Substitutions in an antibody Fv against NATD1

The target is protein NATD1 from the willistoni subgroup (its residues carry no prefix): MAKKQYPIIQEKRFFYIEIDGIRADLRYSVKDGTMIFWHTNVPEELGGQGVGKALAKVALDYALRNGLFLVIKCQFVQHYIDKYEPQYAKYLIR

The starting Fv (heavy chain H:, light chain L:, each numbered sequentially): VH: QVQLVQSGAEVKKPGASVKVSCKVSGYDFDYANIHWVRQAPGKGLEWMGGFSGLIRNAIYAQKFQGRVTMTEDTSTDTAYMELSSLRSEDTAVYYCATLDPVFYLQNNKFPWGQGTLVTVSS VL: QSVVTQPPSVSAAPGQKVTISCSGSSSDTDLLFVSWYQQLPGTAPKLLIYDNNKRPSGIPDRFSGSKSGTSATLGITGLQTGDEADYYCGTLYGPPRGRVFGGGTKLTVL

Predicted complex (target, then binder):
Amino acid sequence: MAKKQYPIIQEKRFFYIEIDGIRADLRYSVKDGTMIFWHTNVPEELGGQGVGKALAKVALDYALRNGLFLVIKCQFVQHYIDKYEPQYAKYLIR
Amino acid sequence: QVQLVQSGAEVKKPGASVKVSCKVSGYDFDYANIHWVRQAPGKGLEWMGGFSGLIRNAIYAQKFQGRVTMTEDTSTDTAYMELSSLRSEDTAVYYCATLDPVFYLQNNKFPWGQGTLVTVSS
Amino acid sequence: QSVVTQPPSVSAAPGQKVTISCSGSSSDTDLLFVSWYQQLPGTAPKLLIYDNNKRPSGIPDRFSGSKSGTSATLGITGLQTGDEADYYCGTLYGPPRGRVFGGGTKLTVL
């Protein structure tokens, strides 16, 4: 695991990571200074590798760096903030 | 390969304006966050502001609010910084720079432009 | 200068280790996404550390970064005479997407 790094890539409507031909993604949209996180999909084959947490961190960091207000429809991302990055709440709109 | 190439040096009189260009290549300009940082001779780095191509707005440091405008031209992949009402204290090297790694994760590169010297003298 | 501060200078002998601090000036000054830059005379700044502790490709592991509370630290081990330069920290600060740089630290290798 530690020797090979897989990039998280940003597309217009999602962030994704591909490991050995299998993709996990986090879907979003941006409108009028607001970033909406819709859904995180981690295929069973990629489970237990921290892929969902990495996607959430990258997406939240992107919103913070760009001063975007958040609408979080994805419970996974909401749980991630509450558990791992509670300090982010004060920089992002509820 | 991501590159930021700036326009050449400029000499200006007090009270004039200057517009520095920054052409971006090897990078999806729609995702580009281009920041402007200046450095007066013998002084430190000073953040002036930044423009987000995706959000299509600029944020300026309070010191420059009202005197600076940052824009982008997506047809030429070029960012611009215009500073008005120039004073001798505005003599500096002006850099465009990428400061945000999340925007383009594949390479984790943060190129800076080569710098543009703007000299304001009477 | 009031937002984040760095010591104006530090020095150490070749082969030794040095640390350079970057400190928020108040309890409201959280350091977020700390970056460190090296600037050799007459050149543009070069990124050494981003996101508090990550190195871009091509930066040797003798450069390290850490962050604790409102303070961040750049560590340089195995000092070389070519490391004499000015070093700046940068962090997210102020209105959304705002940034601030420290005042810079001049490293002298004795």

All structures and outcomes here are computed predictions, and none has been checked by experiment.

1. Q: True or false: H:Leu54 to Val, H:Phe103 to Tyr, H:Tyr104 to Lys and L:Leu92 to Val would boost predicted affinity. A: True, it rises, and this candidate becomes the incumbent, the design on which further substitutions are made. In CDR-H3, H:Tyr103 packs against Gln10 and Val58, while H:Lys104 gives a previously idle position a salt bridge to Glu11. The shorter valines loosen contact with Tyr62 and Leu64. The CDR-H3 gains may outweigh that, but no substitution is isolated.

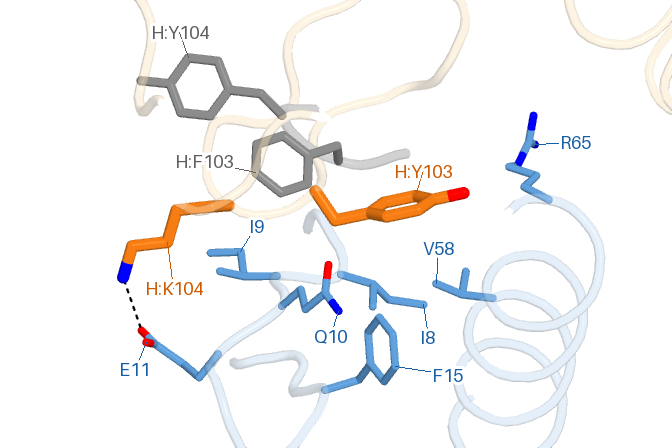
H:Phe103 to Tyr and H:Tyr104 to Lys near Gln10, Glu11 and Val58, with the old binder laid onto the new pose (old side chains gray, new orange, target blue). Dashes in these pictures mark polar contacts in a single prediction; the text follows the consensus of the predictions, so the two can differ.

2. Q: Does H:Tyr103 to Ile make the binder stickier? A: No, it is predicted to be about equally sticky, so the incumbent stays. Isoleucine gives up the packing on Gln10 and Val58 and only brushes the target, which suggests that a ring is dispensable here.

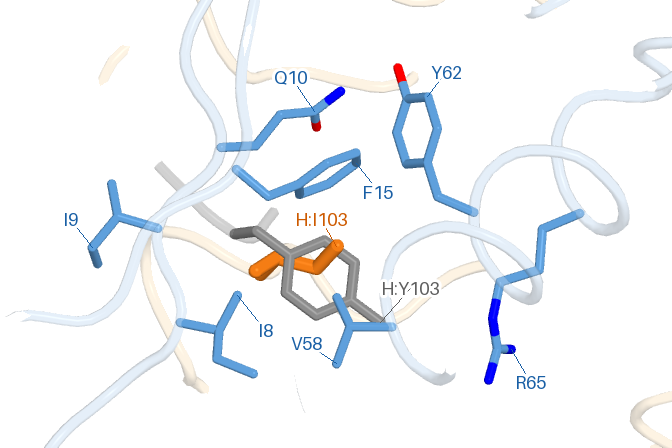
H:Tyr103 to Ile near Ile8, Gln10 and Val58.

3. Q: Gain, loss or no change from H:Asn57 to Tyr? A: A predicted gain, giving a new incumbent. This CDR-H2 asparagine has no lasting contact, whereas tyrosine lies against Gly33 and Leu68 in the target's loops, and H:Ile59 now meets Gly67. Covering this nonpolar patch probably outweighs losses elsewhere, including the hydrogen bond from H:Asn33 to Asn66.

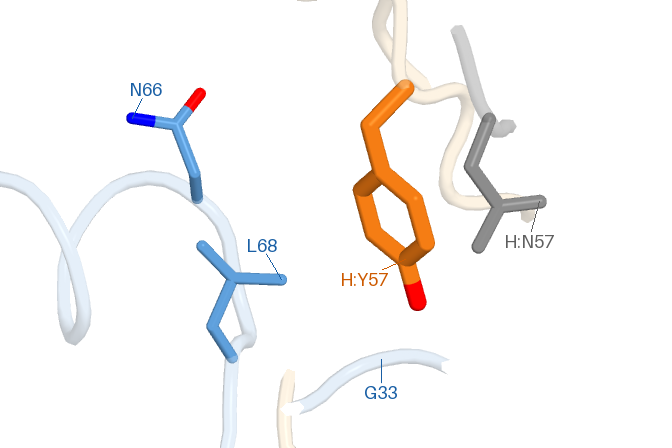
H:Asn57 to Tyr beside Gly33, Asn66 and Leu68.

4. Q: If you try H:Tyr31 to Leu with H:Pro101 to Leu, what do you anticipate for binding? A: A large predicted decline, and both are dropped. Position H:31 in CDR-H1 only grazes the target either way, but H:Leu101 loses the proline's packing against Arg65. Proline may also hold CDR-H3 in shape, although the two effects cannot be separated.

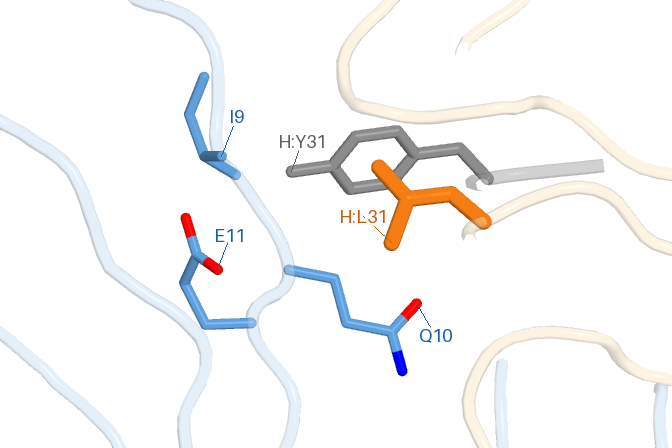
H:Tyr31 to Leu beside Ile9, Gln10 and Glu11.

5. Q: Following H:Tyr103 to His, how does the candidate compare with the incumbent? A: It is predicted to bind comparably, and tyrosine stays. Both rings rest on Val58 in the target's helix, so the smaller, more polar one seems adequate.

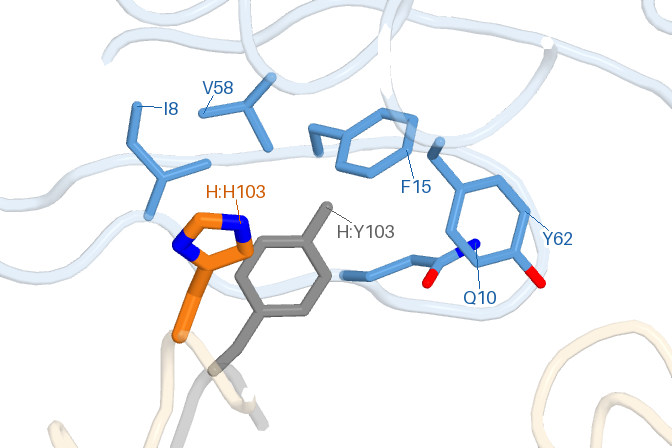
H:Tyr103 to His near Val58 and Tyr62.

6. Q: True or false: H:Asp100 to Val with L:Asp51 to Asn would raise affinity. A: False; predicted affinity falls, and both aspartates stay. Valine preserves the packing on Arg65, but in CDR-L2 the salt bridge from L:Asp51 to that arginine becomes a neutral hydrogen bond. Each substitution removes a negative charge beside a positive side chain, a likely reason for the decline.

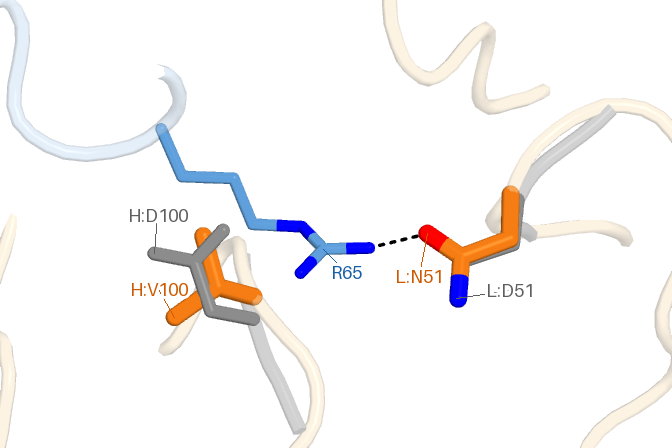
L:Asp51 to Asn and H:Asp100 to Val around Arg65.

7. Q: Do H:Ile55 to Pro, H:Tyr103 to Arg, L:Asp28 to Pro and L:Arg99 to Glu make the binder stickier? A: No, it is modelled as far less sticky and is discarded. H:Pro55 keeps Val30 but loses Tyr28 and Tyr62, and L:Glu99 cannot donate the arginine's hydrogen bond to the Arg65 backbone. H:Arg103 still meets Val58, while L:Pro28 loses only a faint contact with Lys90. The pose shifts and H:Tyr57 leaves its patch, so blame is hard to assign.

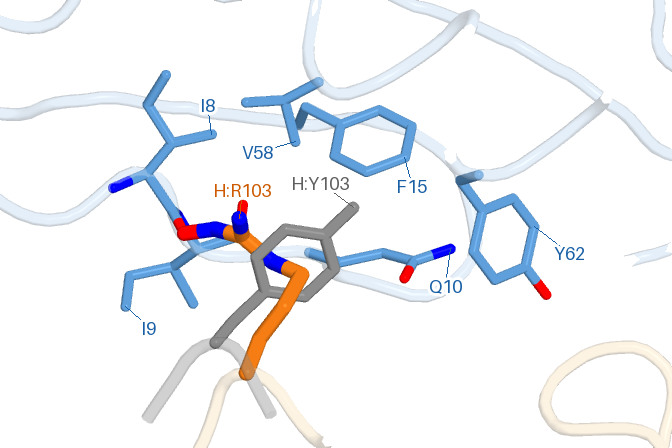
H:Tyr103 to Arg near Gln10, Val58 and Tyr62.

8. Q: Gain, loss or no change from H:Ser52 to Thr, H:Tyr57 to Phe, H:Lys104 to Ile and L:Phe33 to Trp? A: Essentially no predicted change, and none is kept. Threonine trades a hydrogen bond to Asn66 for packing, H:Phe57 holds Leu68 but not Gly33, and H:Ile104 sits more snugly on Ile9. Tryptophan covers Asp61, Leu64 and Arg65 just as L:Phe33 does. Small gains and losses may cancel.

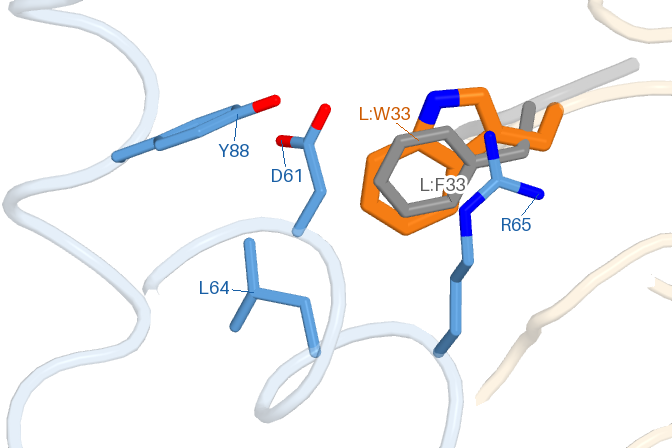
L:Phe33 to Trp near Asp61, Leu64 and Arg65.

9. Q: What would you expect from H:Tyr57 to His, H:Pro101 to Val, L:Leu32 to Ile and L:Asp51 to Tyr? A: A decline in computed binding, so the incumbent stands. L:Tyr51 replaces the salt bridge to Arg65 with packing, and H:Val101 scarcely reaches that arginine. H:His57 loses Gly33, and L:Ile32 draws back from Tyr91. Poorer surroundings for Arg65 are a plausible cause, as in candidate 6.

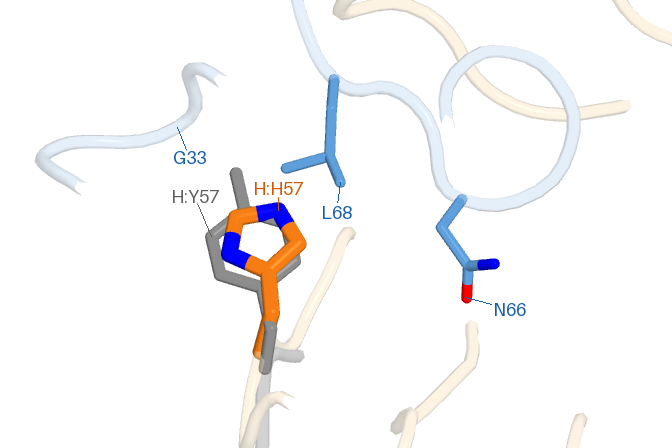
H:Tyr57 to His beside Gly33 and Leu68.

10. Q: After L:Phe33 to Tyr, how does binding compare with the incumbent's? A: It is predicted to be comparable, and phenylalanine stays. This CDR-L1 ring still lies across Asp61, Leu64 and Arg65, and the hydroxyl adds a hydrogen bond to Asp61. That bond may only repay the cost of taking both polar groups away from water.

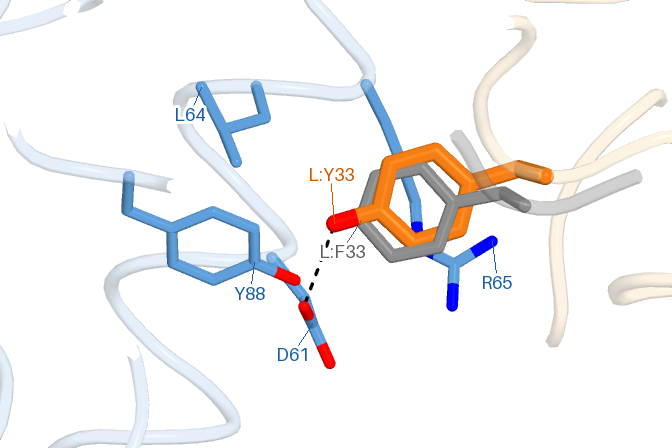
L:Phe33 to Tyr near Asp61, Leu64 and Arg65.

11. Q: True or false: H:Tyr57 to Phe with L:Leu32 to Phe would boost affinity. A: False; predicted affinity stays level, and neither is adopted. H:Phe57 retains Gly33 and Leu68, suggesting that the tyrosine's hydroxyl matters little. L:Phe32 reaches Leu64 as well as Tyr91, without evident benefit.

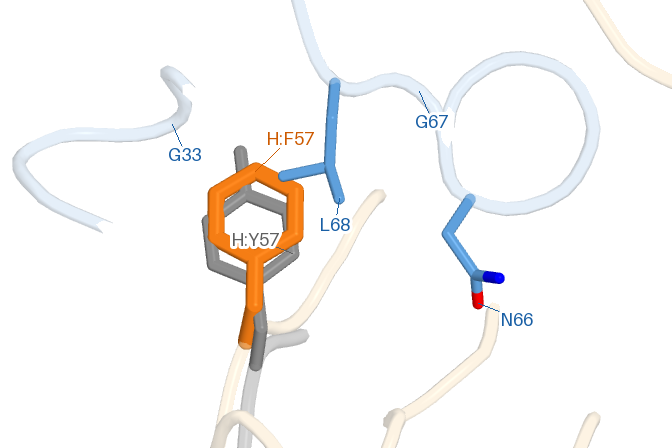
H:Tyr57 to Phe beside Gly33, Gly67 and Leu68.

12. Q: Do L:Thr29 to Pro and L:Arg99 to Ile make the binder stickier? A: No, the prediction is less sticky, and both are dropped. Position L:29 has no stable contact either way. In CDR-L3, isoleucine loses the hydrogen bond to the Arg65 backbone, and nearby L:Arg97 lets go of Gly67 and Leu68. These losses could explain the result, though proline might also distort CDR-L1.

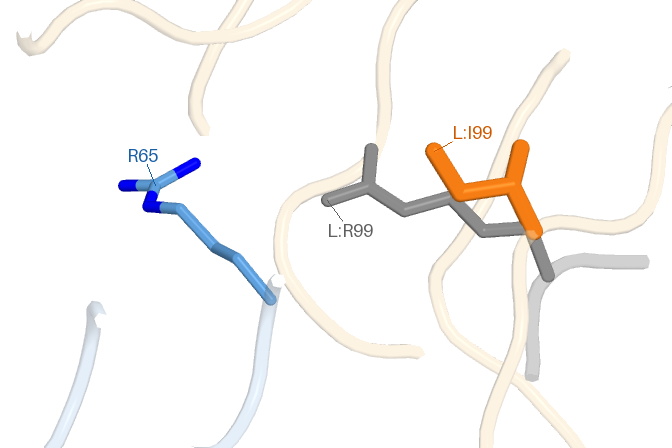
L:Arg99 to Ile beside Arg65.

13. Q: Gain, loss or no change from H:Ser52 to Ala with H:Leu105 to Tyr? A: A predicted gain, and this candidate becomes the incumbent. The substituted residues' own contacts do not explain it: alanine gives up a hydrogen bond to Asn66, and H:105 has no lasting contact before or after. The effect may be indirect, since H:Asn33 regains its hydrogen bond to Asn66 and H:Tyr103 forms one to Arg65.

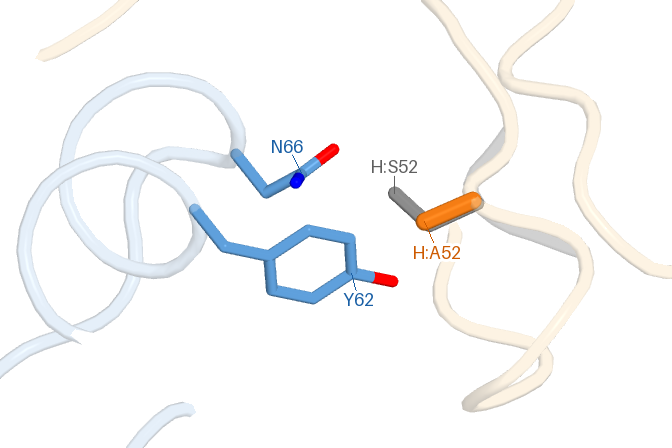
H:Ser52 to Ala near Tyr62 and Asn66.

14. Q: If you try H:Pro101 to Tyr with L:Arg99 to Asn, what outcome do you anticipate? A: A predicted decline, leaving the incumbent in place. Tyrosine loses the proline's packing on Arg65, and asparagine appears too short to bond to its backbone. H:Asp100 and H:Tyr103 also lose their hold on Arg65, so the damage seems centred there.

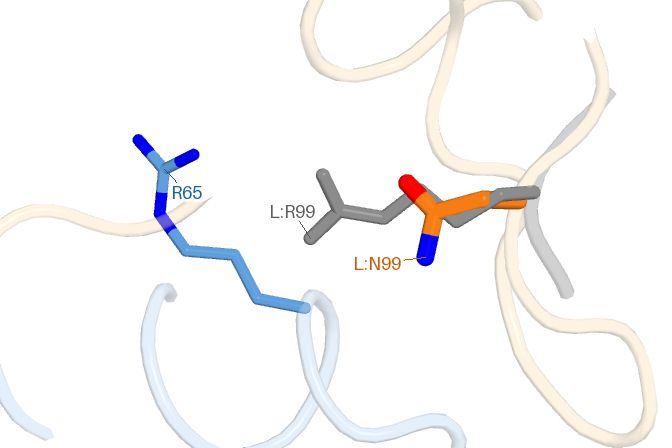
L:Arg99 to Asn beside Arg65.

15. Q: Following H:Tyr57 to Met and L:Val92 to Ile, how does the candidate compare with the incumbent? A: Modelled binding is similar, and neither is kept. Methionine loses Gly33 but holds Leu68, so a flexible nonpolar chain may stand in for the ring. L:Ile92 firms up a glancing contact with Arg65, with no net gain for the pair.

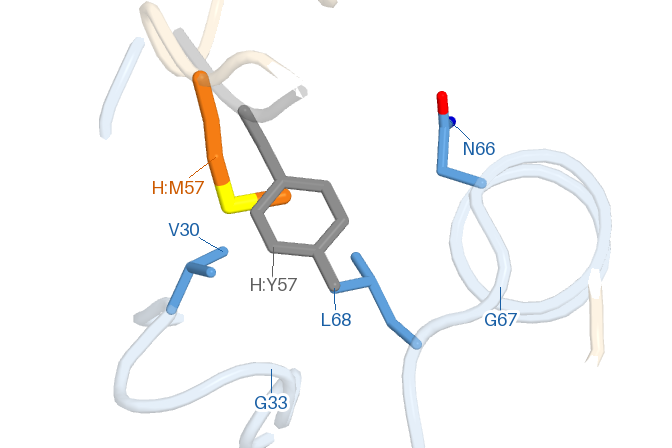
H:Tyr57 to Met near Val30, Gly33 and Leu68.

16. Q: True or false: H:Ile55 to Tyr, H:Tyr57 to Phe, L:Phe33 to Ile and L:Asp51 to Gln would raise affinity. A: False; predicted affinity drops sharply, and the incumbent stays. Glutamine forfeits the salt bridge to Arg65, H:Tyr55 loses Tyr28, H:Phe57 loses Gly33 and L:Ile33 loses Leu64. New salt bridges from H:Asp100 to Arg65 and H:Lys104 to Glu11 do not compensate. Because candidates 8 and 11 tolerate H:Phe57, the other substitutions are likelier causes.

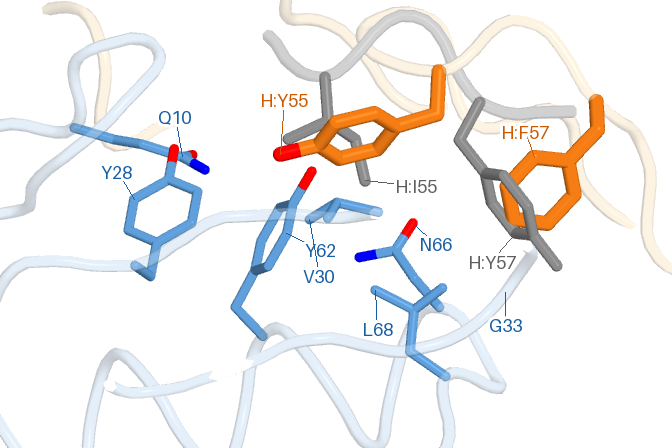
H:Ile55 to Tyr and H:Tyr57 to Phe near Tyr28, Val30, Tyr62 and Leu68.

17. Q: Is the binder stickier with H:Tyr103 to Gly, L:Asp30 to Asn, L:Leu32 to Arg and L:Arg97 to Ser? A: No, it is predicted to be less sticky and is set aside. L:Asn30 loses the salt bridge to Lys90, and L:Arg32, though hydrogen-bonded to Tyr91, puts a positive charge near that lysine. Glycine abandons Val58 and Arg65. L:Ser97 keeps a bond to the Leu64 backbone but loses the one to Leu68, along with packing on Leu64 and Tyr91. Any of these could contribute.

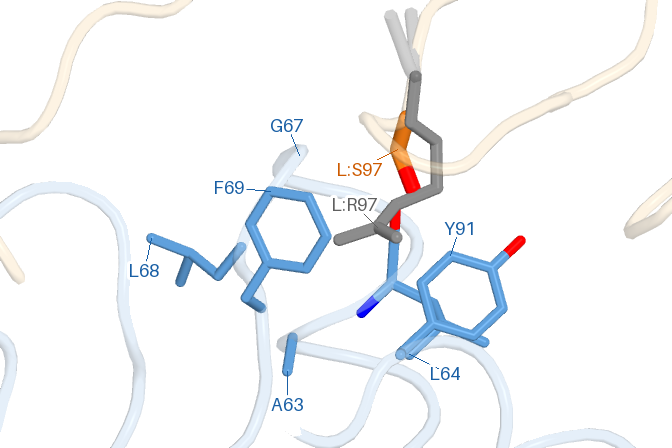
L:Arg97 to Ser near Leu64, Gly67, Leu68 and Tyr91.

18. Q: Gain, loss or no change from H:Tyr57 to Trp with H:Ile59 to Val? A: No appreciable change is predicted, so the incumbent stays. Tryptophan covers Gly33 and Leu68 as tyrosine does, and H:59 only skims Asn66 in either form. A larger ring apparently adds little.

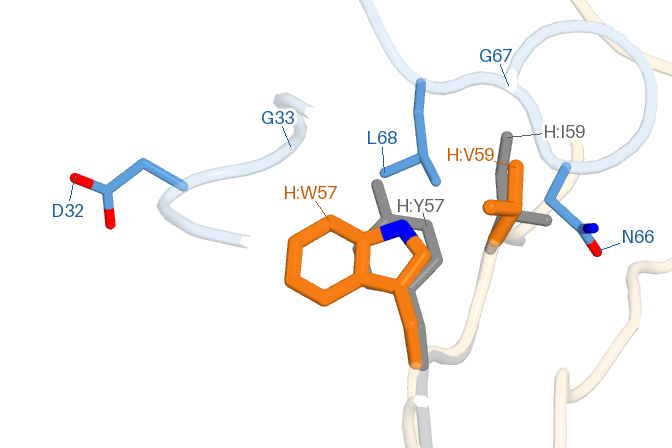
H:Tyr57 to Trp and H:Ile59 to Val near Gly33, Asn66 and Leu68.

The best design is candidate 13, predicted to bind far better than the start. It carries H:Ser52 to Ala, H:Leu54 to Val, H:Asn57 to Tyr, H:Phe103 to Tyr, H:Tyr104 to Lys, H:Leu105 to Tyr and L:Leu92 to Val.

Its sequence: VH: QVQLVQSGAEVKKPGASVKVSCKVSGYDFDYANIHWVRQAPGKGLEWMGGFAGVIRYAIYAQKFQGRVTMTEDTSTDTAYMELSSLRSEDTAVYYCATLDPVYKYQNNKFPWGQGTLVTVSS VL: QSVVTQPPSVSAAPGQKVTISCSGSSSDTDLLFVSWYQQLPGTAPKLLIYDNNKRPSGIPDRFSGSKSGTSATLGITGLQTGDEADYYCGTVYGPPRGRVFGGGTKLTVL

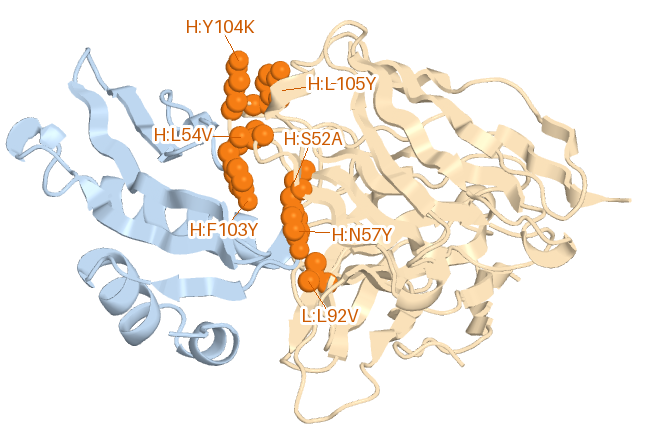
The final complex, with the target pale blue, the binder pale orange and side chains that differ from the start as orange spheres.

The predictions favor a binder that surrounds Arg65 on the target's helix, with a negative charge at L:Asp51, packing from H:Asp100, H:Pro101 and an aromatic ring at L:33, and a long hydrogen-bond donor, L:Arg99, reaching the backbone. Every candidate that replaces L:Asp51, H:Pro101 or L:Arg99 fares worse, though always alongside other substitutions.

In CDR-H2 they favor a large, mostly nonpolar side chain at H:57 against Leu68. Tyrosine there is the only gain traced to a single substitution, and Phe, Met and Trp appear in candidates that match it. H:Ile55, against Tyr28, Val30 and Tyr62, seems worth preserving, as do L:Asp30 opposite Lys90, a nonpolar L:32 on Tyr91, and L:Arg97 along the backbone of Leu64 and Leu68. H:103 is more permissive, accepting Ile or His in earlier incumbents.

The predictions argue against neutralizing the acids that face Arg65 and Lys90, adding positive charge beside Lys90, or shortening the CDR-L3 arginines. Extra bulk or an added hydroxyl on a ring that already packs well brings no evident gain in predicted binding.